Designing a minibinder against a lipase from Scarabaeidae

The target is a lipase from Scarabaeidae, with this sequence: MAVQKQDVTFYLFNSDTKHRGINLRKTTLDGTKMNANLPVKMLIHGWMDDYTSYWYQPTIEEYLKKGNVNVVTVSWGKHSKNLVYPTVVKAVRAVGQHVGDMITEISAKYNVPIENFHLIGHSLGAHISGFAGKTILNQRNLKVGRITGLDPAWPSFEKAMPDDRLCSNDAHFVDIIHTDAGGAGYATSIGHIDFYPNGGVKKQNGCSSLDLGCSHKRAAIYFYESINSNNFVAVEASNFTEFDYGRCNRNKRAIMGENVDRSLSGNFYLHTNKKSPFAKGPI

We start from this 67-residue minibinder: MTEEERLEKMIREIIDMGEKTSDEVDKLRAEGSQDLELISNLIIIVEQLDFVLQALYKALKEVRERQ

The predicted pose of the binder on its target:
């Protein structure tokens, strides 16, 4: 039941390590492996998952292609791999505290500013990212630079106050990608900027009955495609219906994903293709 | 029935249960249901069925590769 700090594991990937991960709890890293001047992208999986998560390796690959980045995978599989969902939810805050503690350790050991951390969490991992941000804010009076919430979990969080879930105060910039809003994913906007591809609901374009979790998983897939693409162009709108009727052609535009403009805020809508590449390009 | 055919049948049955459960969530939300605990439990069931489904796909792949 209690989450021990060693139950949460952290592996580093960058241009020096390539695809061989280095365990941050067991290996002292030299300066050539953790680059203090570059951002740290932390990947945080959700329920019934671990370091073998479907989106971890593709995300690492895209970041390695982009270069100039440190990627840290977080695994809490010992606690997340339990079919009793309410029990797993009870671990989420403690996992977030351990992630926040590791961020502080990395920052101190390698002289990485707290603002250079970007947490990227899927489902429950989105809320874990929020709790990591809260931990650092409460302990250090500092904010992590960015949190990206990939279809943040809805069940058990429907009535959560901001202190009990991911919220925009948890980082300098919080961007959300909704793909199963009102189902497995959070129903409403909770970031500085919230993106709603295909309305942000199931079924996402190209999802079939052969994959029951397709829509919820799609948020992470859009994200790793976005690392080396500016083609997820979204339009600010009051809701999907207004956007879909074409009444918003002159409204603000935003790029969904890695390359989002952090000066923007609000709710943004787009359509995607049915297959990779999902992004439709300039509209 | 072959082992492959049994797995394929189980896969279809899990898909059908998941779709029906997901449709019930949609219906409850469209009706404006305030029973958030029921809605949450049904969502959780769909996700549990997806984990079973993914395990069945893995088993099916292994059976096919033994051919």
């Amino acid at each position: 039941m209690a989450v021990q700090k060693q139950d949460v594991t952290f592996y580093l990937f960058n241009s020096d390590t390539k695809h061989r991960g280095i365990n941050l709890r067991k290996t002292t890293l030299d300066g050539t492996k953790m680059n203090a001047n570059l951002p740290v992208k932390m990947l945080i999986h959700g329920w019934m998952d671990d370091y073998t998560s479907y989106w971890y390796q593709p995300t690492i690959e895209e970041y390695l292609k982009k270069g100039n980045v440190n990627v840290v995978t977080v695994s809490w599989g010992k606690h997340s791999k339990n079919l009793v969902y309410p029990t797993v939810v009870k671990a989420v805050r403690a996992v977030g505290q351990h992630v926040g503690d590791m961020i502080t350790e990395i920052s101190a050991k390698y002289n990485v500013p707290i603002e250079n951390f970007h947490l990227i969490g899927h489902s429950l991992g989105a809320h874990i990212s929020g709790f990591a941000g809260k931990t650092i804010l409460n302990q250090r009076n500092l904010k992590v630079g960015r949190i990206t919430g990939l279809d943040p979990a809805w069940p058990s969080f429907e009535k959560a106050m901001p202190d009990d879930r991911l919220c925009s105060n948890d980082a300098h910039f919080v961007d959300i990608i909704h793909t199963d809003a009102g189902g497995a994913g959070y129903a409403t906007s909770i970031g500085h900027i919230d993106f709603y591809p295909n309305g942000g609901v199931k079924k996402q374009n190209g999802c079939s009955s052969l994959d029951l979790g397709c829509s919820h998983k799609r948020a992470a897939i859009y994200f790793y495609e976005s690392i080396n693409s500016n083609n997820f162009v979204a339009v600010e709108a009051s809701n999907f219906t207004e956007f879909d009727y074409g009444r918003c052609n002159r409204n603000k535009r935003a790029i969904m994903g890695e390359n989002v403009d952090r000066s923007l805020s609000g709710n943004f809508y787009l359509h995607t293709n049915k297959k990779s590449p999902f992004a439709k390009g300039p509209i | 029935m072959t082992e492959e055919e049994r797995l394929e049948k189980m896969i279809r049955e899990i898909i059908d249960m998941g779709e029906k459960t997901s449709d019930e969530v949609d219906k409850l939300r469209a009706e404006g249901s305030q029973d958030l605990e029921l809605i949450s439990n049904l969502i959780i069931i769909v996700e549990q069925l997806d984990f079973v489904l993914q395990a069945l796909y893995k088993a099916l792949k292994e059976v096919r590769e033994r051919q």

Every structure and outcome here is a computer prediction, and none has been tested by experiment.

1. We begin with V46I. Val46, on the binder's second helix, only grazes the target's Leu212. Predicted status of V46I: affinity retained from the parent, meaning the best design so far. Isoleucine grazes the same leucine, so its extra carbon seems to find little to do. We keep the starting design.

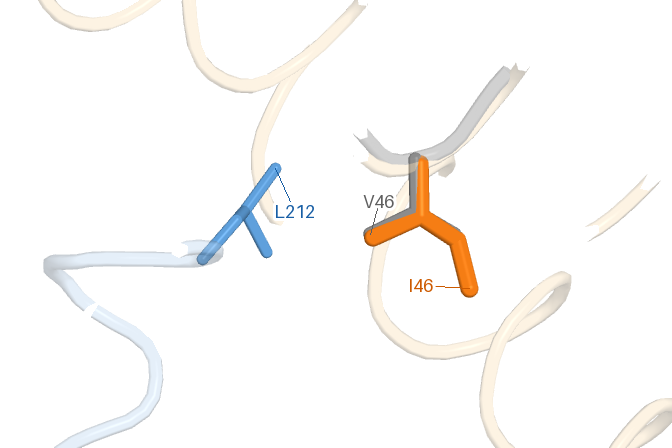
V46I beside the target's Leu212, with the old side chain gray, the new one orange and the target blue. Each close-up shows one of several predicted models, with close polar atoms joined by dashes; the text counts only contacts that most of the models share.

2. Next is G18A, on the first helix, where the glycine also lies just within reach of the target's Leu212. In this mutant, the modelled interaction is weakened. Alanine does settle against Leu212, and the binder's Ile39 and Ile43 reach the target's Trp154. But the first helix loses contact with the target's Ser209, and its Asp26 loses a salt bridge to Lys202. Perhaps even a methyl group nudges this helix out of place.

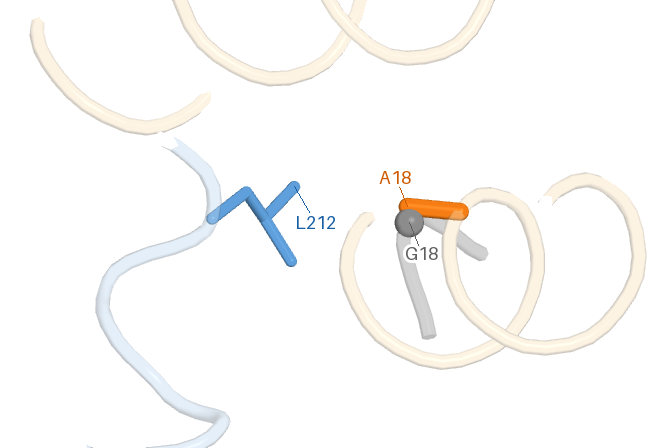
G18A, shown with the target's Leu212.

3. Now take G18T+L36K, pairing that glycine with Leu36, which rests against the target's Glu158 and Lys159. Within the binder, these changes sharply decrease predicted affinity. The mutant has no reliable placement on the target. Crowding at position 18 would fit the alanine result, but we cannot separate the two changes.

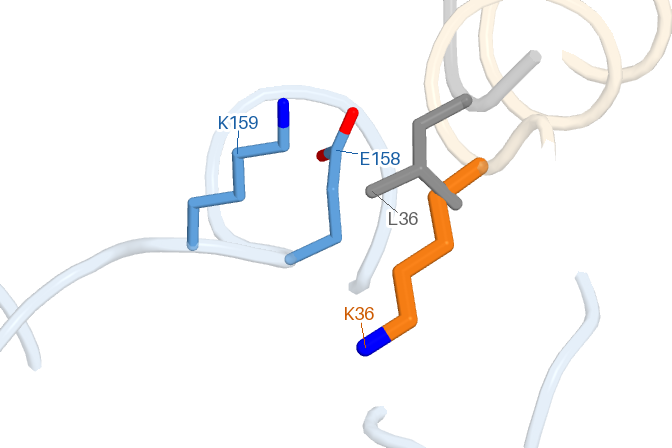
L36K, shown with the target's Glu158 and Lys159.

4. I43V shortens a second-helix residue that lies against the target's Pro155, Gly183 and Ala184. This form is predicted to perform on a par with the parent. Valine keeps those contacts, and the binder's Asp50 adds a hydrogen bond to the backbone of the target's Leu212. A slightly smaller branched side chain apparently covers the patch adequately. The parent stays.

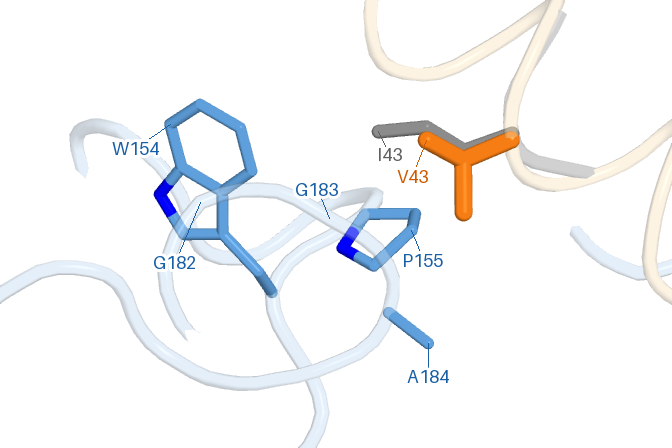
I43V, shown with the target's Trp154, Pro155, Gly182, Gly183 and Ala184.

5. One position along, the binder is changed by I44M, at an isoleucine touching the target's Tyr85 and Pro155. What follows for predicted binding is a large impairment. Methionine touches the same residues, while the binder's Phe51 leaves the target's Trp47. The contacts hardly explain so large a drop, though isoleucine's stiffer, branched shape may matter.

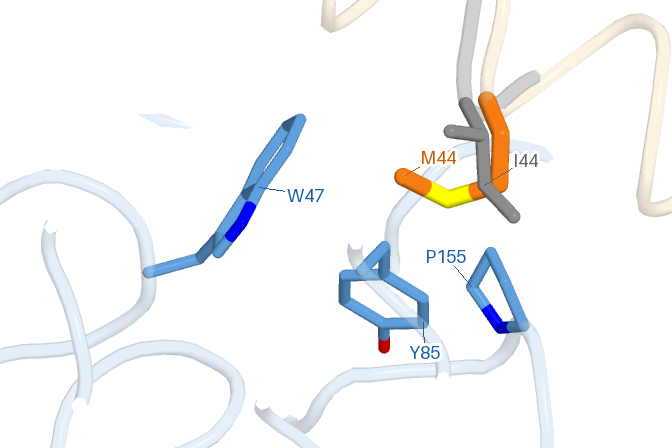
I44M, shown with the target's Trp47, Tyr85 and Pro155.

6. I43Y puts an aromatic ring where isoleucine meets the target's Pro155, Gly183 and Ala184. This mutant's predicted engagement with the target fades dramatically. It finds no convincing bound arrangement. Proline, glycine and alanine offer a surface close to the backbone, which probably has little room for tyrosine.

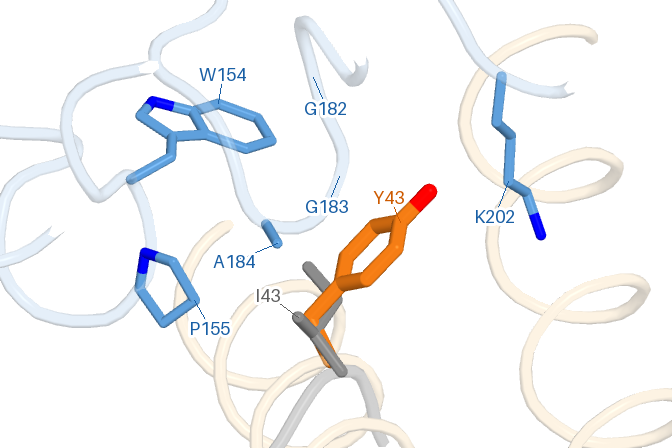
I43Y, shown with the target's Trp154, Pro155, Gly182, Gly183, Ala184 and Lys202.

7. Consider S40R+V46I. The binder's Ser40 touches the target's Pro155 and hydrogen-bonds to Glu158, while Val46 skims Leu212. Predicted status: affinity improved over the parent. Arginine lies along Pro155 and Glu158 and forms a salt bridge with the glutamate, while Ile46 remains peripheral. The binder's Ile39 and Ile43 gain the target's Trp154, and Phe51 loses Trp47. Since V46I alone was neutral, the arginine's reach and charge probably account for the gain. Both changes go into the new parent.

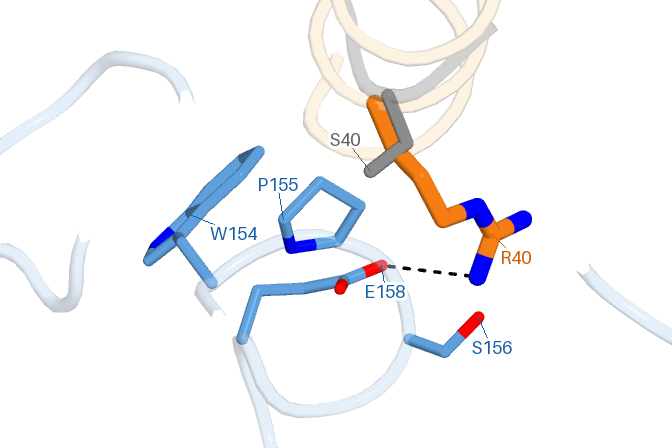
S40R, shown with the target's Trp154, Pro155, Ser156 and Glu158.

8. I43F+I44Y replaces neighboring isoleucines, the first now touching the target's Trp154, Pro155, Gly183 and Ala184, the second Tyr85 and Pro155. In this mutant, the modelled interaction is greatly weakened. No trustworthy complex emerges. Two rings may overfill the space around Pro155, although either change could be responsible.

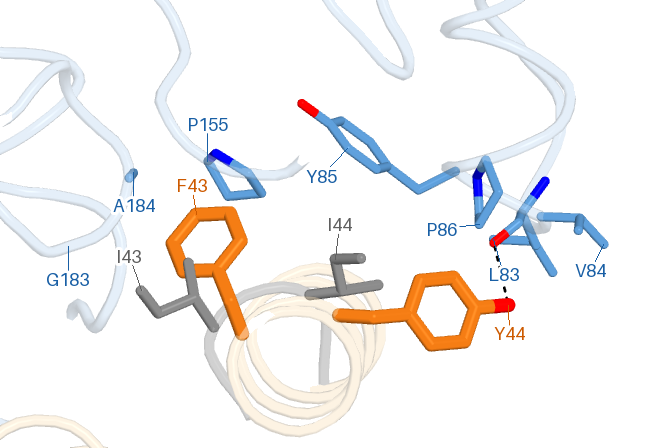
I43F+I44Y, shown with the target's Leu83, Val84, Tyr85, Pro86, Pro155, Gly183 and Ala184.

9. With R40F+I43R, we replace the arginine paired with the target's Glu158 and the isoleucine on the Trp154 and Pro155 patch. These changes steeply decrease the binder's predicted affinity, and its position becomes uncertain. Phenylalanine cannot form the salt bridge, and arginine brings bulk and charge to a largely nonpolar spot. Either is a plausible cause.

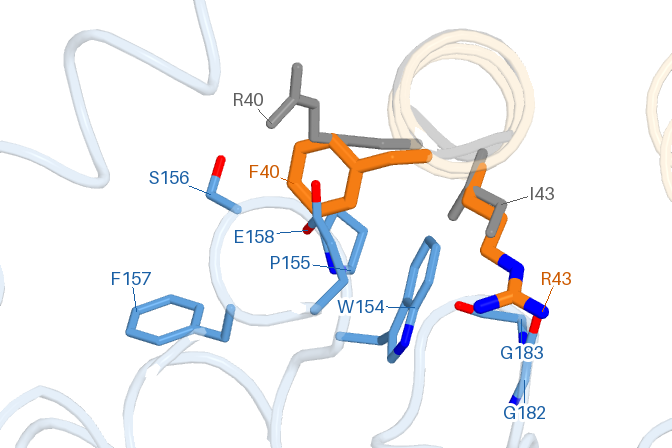
R40F+I43R laid onto the parent's pose, with the target's Trp154, Pro155, Ser156, Phe157, Glu158, Gly182 and Gly183.

10. D26A+E47D involves both helices. The binder's Asp26 forms a salt bridge with the target's Lys202, and its Glu47 leans on Trp47 and Ala184. This form is predicted to perform far worse than the parent, with no dependable binding geometry. Alanine gives up the charge pair, while aspartate keeps a negative charge beside nonpolar residues and has less carbon to offer them. We cannot divide the blame.

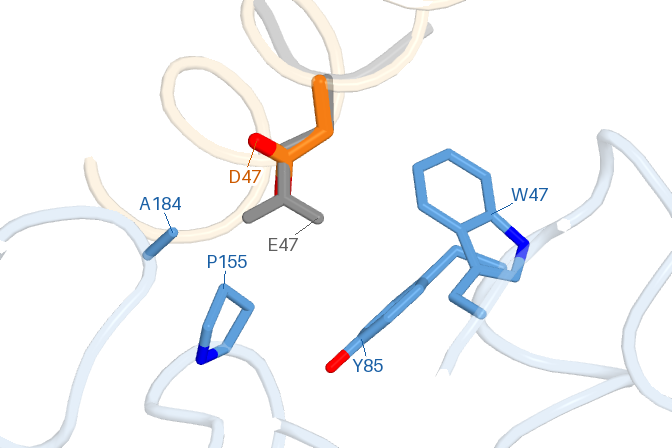
E47D, shown with the target's Trp47, Tyr85, Pro155 and Ala184.

11. The binder is next changed by E47M, at that same glutamate beside the target's Trp47 and Ala184. What follows for predicted binding is enhancement. Methionine keeps both contacts and reaches the target's Tyr85, although the binder's Ile43 lets go of Ala184. An uncharged side chain likely suits these aromatic surroundings because it avoids the cost of stripping water from a carboxylate. This mutant becomes the parent.

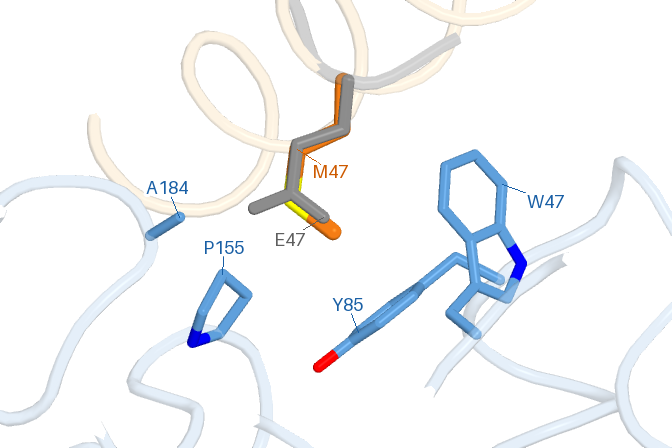
E47M, shown with the target's Trp47, Tyr85, Pro155 and Ala184.

12. M47L+D50S replaces that methionine along with the binder's Asp50. The aspartate touches the target's Leu212, hydrogen-bonds to the Gly213 backbone and pairs with Lys217, but sits near the like-charged Asp211. Engagement with the target is expected to remain steady. Leucine keeps Trp47 and Ala184 but misses Tyr85. Serine keeps Leu212 and the hydrogen bond, shedding attraction and repulsion together, so these may cancel. Elsewhere, the binder's Arg29, Ile43 and Phe51 gain contacts and Gln48 loses some. We keep the parent.

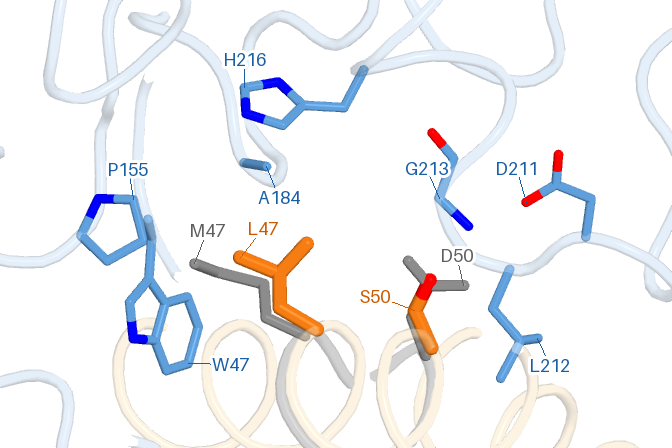
M47L+D50S, shown with the target's Trp47, Pro155, Ala184, Asp211, Leu212, Gly213 and His216.

13. In R29A+I43Y, the binder's Arg29 starts out hydrogen-bonded to the backbone of the target's Gly182, and Ile43 covers Trp154, Pro155 and Gly183. Predicted status: affinity greatly diminished versus the parent. Alanine makes no lasting contact, and tyrosine sits over Gly182 and Gly183, away from Trp154 and Pro155. The binder's Ile39 and Arg40 also lose Trp154, and Leu36 loses Glu158. Tyrosine was very damaging alone, so it may suffice to explain this.

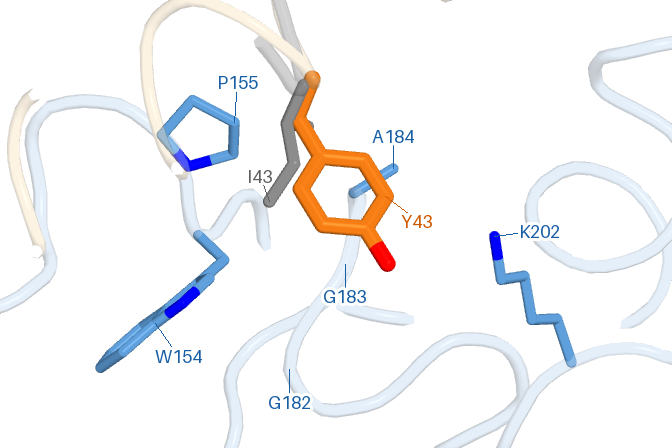
I43Y, shown with the target's Trp154, Pro155, Gly182, Gly183, Ala184 and Lys202.

14. Now comes L36K by itself, at the leucine resting on the target's Glu158 and Lys159. In this mutant, the modelled interaction is weakened. Lysine only brushes those residues, forming no salt bridge, and the binder's Ile39 and Arg40 lose the target's Trp154. Leucine probably fits against the carbon stems of these charged residues, whereas lysine may be repelled by Lys159.

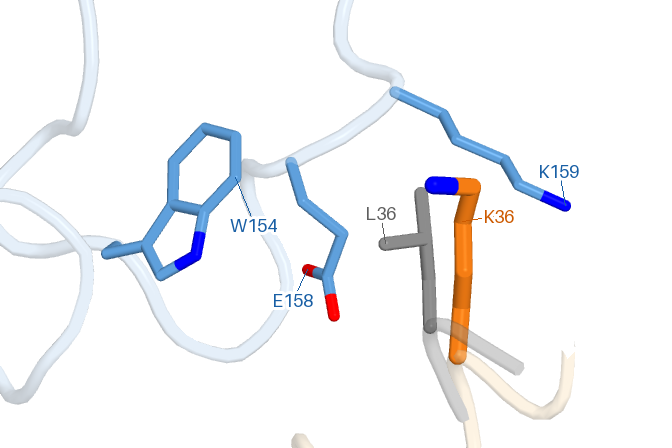
L36K, shown with the target's Trp154, Glu158 and Lys159.

15. For E19Q+I44W, the binder's Glu19 pairs with the target's Lys203 and touches Ser209, while Ile44 meets Tyr85 and Pro155. These changes decrease predicted affinity. Glutamine trades the salt bridge for hydrogen bonds to Ser209. Tryptophan adds the target's Pro86 to the old contacts, while the binder's Gln48 no longer nestles against Leu83. Either change could be costly. Bulk alone seems a poor explanation at position 44, since the smaller methionine cost its own parent more.

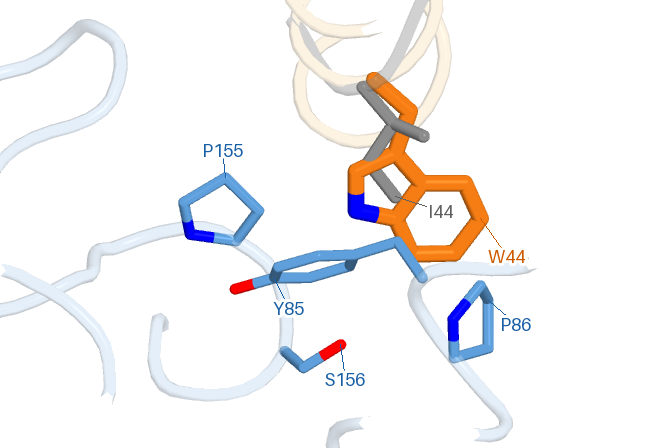
I44W, shown with the target's Tyr85, Pro86, Pro155 and Ser156.

16. R29F+I43A returns to the arginine bonded to the target's Gly182 and the isoleucine over Trp154, Pro155 and Gly183. This form is predicted to perform worse than the parent. Phenylalanine touches the target's Ala181 and Gly182 but cannot supply the hydrogen bond. Alanine reaches only Gly183, and the binder's Ile39 and Arg40 lose Trp154. Alanine may underfill the site, though the two effects remain entangled.

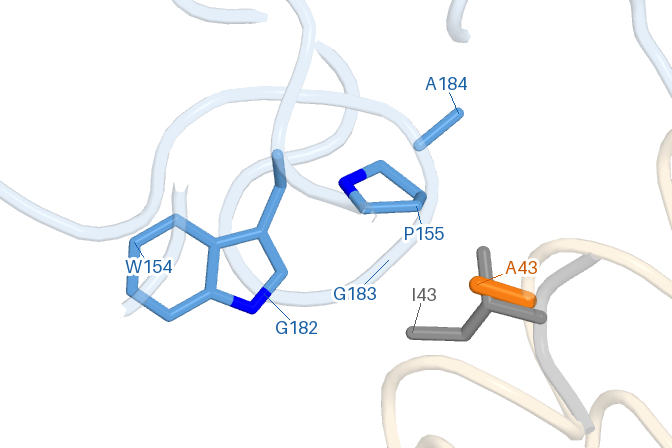
I43A, shown with the target's Trp154, Pro155, Gly182, Gly183 and Ala184.

The best design is therefore mutant 11, carrying S40R+V46I+E47M. It is predicted to bind far better than the starting design, with a confidently modelled interface. Its sequence is: MTEEERLEKMIREIIDMGEKTSDEVDKLRAEGSQDLELIRNLIIIIMQLDFVLQALYKALKEVRERQ

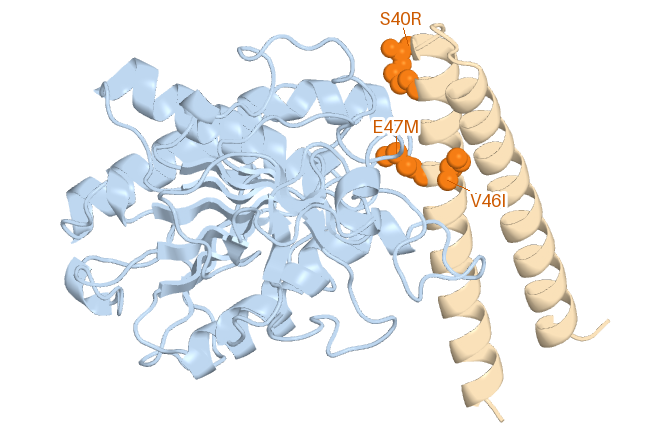
The final complex, with the target pale blue, the binder pale orange and the side chains that differ from the start as orange spheres.

So what does this lipase want from a binder? The predictions favor a largely nonpolar face on the second helix. That means a medium, branched side chain at binder position 43, isoleucine or valine, against the target's Pro155 and Gly183, and isoleucine at 44, against Tyr85. At 47 they favor methionine beside the target's Trp47, with leucine a possible alternative. They also favor leucine at 36 and an arginine at 40 that can pair with the target's Glu158.

Around this core, the best design keeps the binder's Glu19 and Asp26 paired with the target's Lys203 and Lys202, and Arg29 bonded to Gly182. These were only changed alongside other residues, so their individual worth is uncertain. The binder's Ile15, Ile39, Gln48, Phe51, Leu53 and Tyr57 also make contact but were never varied. Position 46 accepts valine or isoleucine, and position 50 may not need its charge.

The predictions argue against enlarging the binder's Gly18, putting lysine at 36, placing large side chains at 43, replacing Ile44 or leaving an acid at 47. They favor matching shape and charge locally while preserving the contacts of both helices.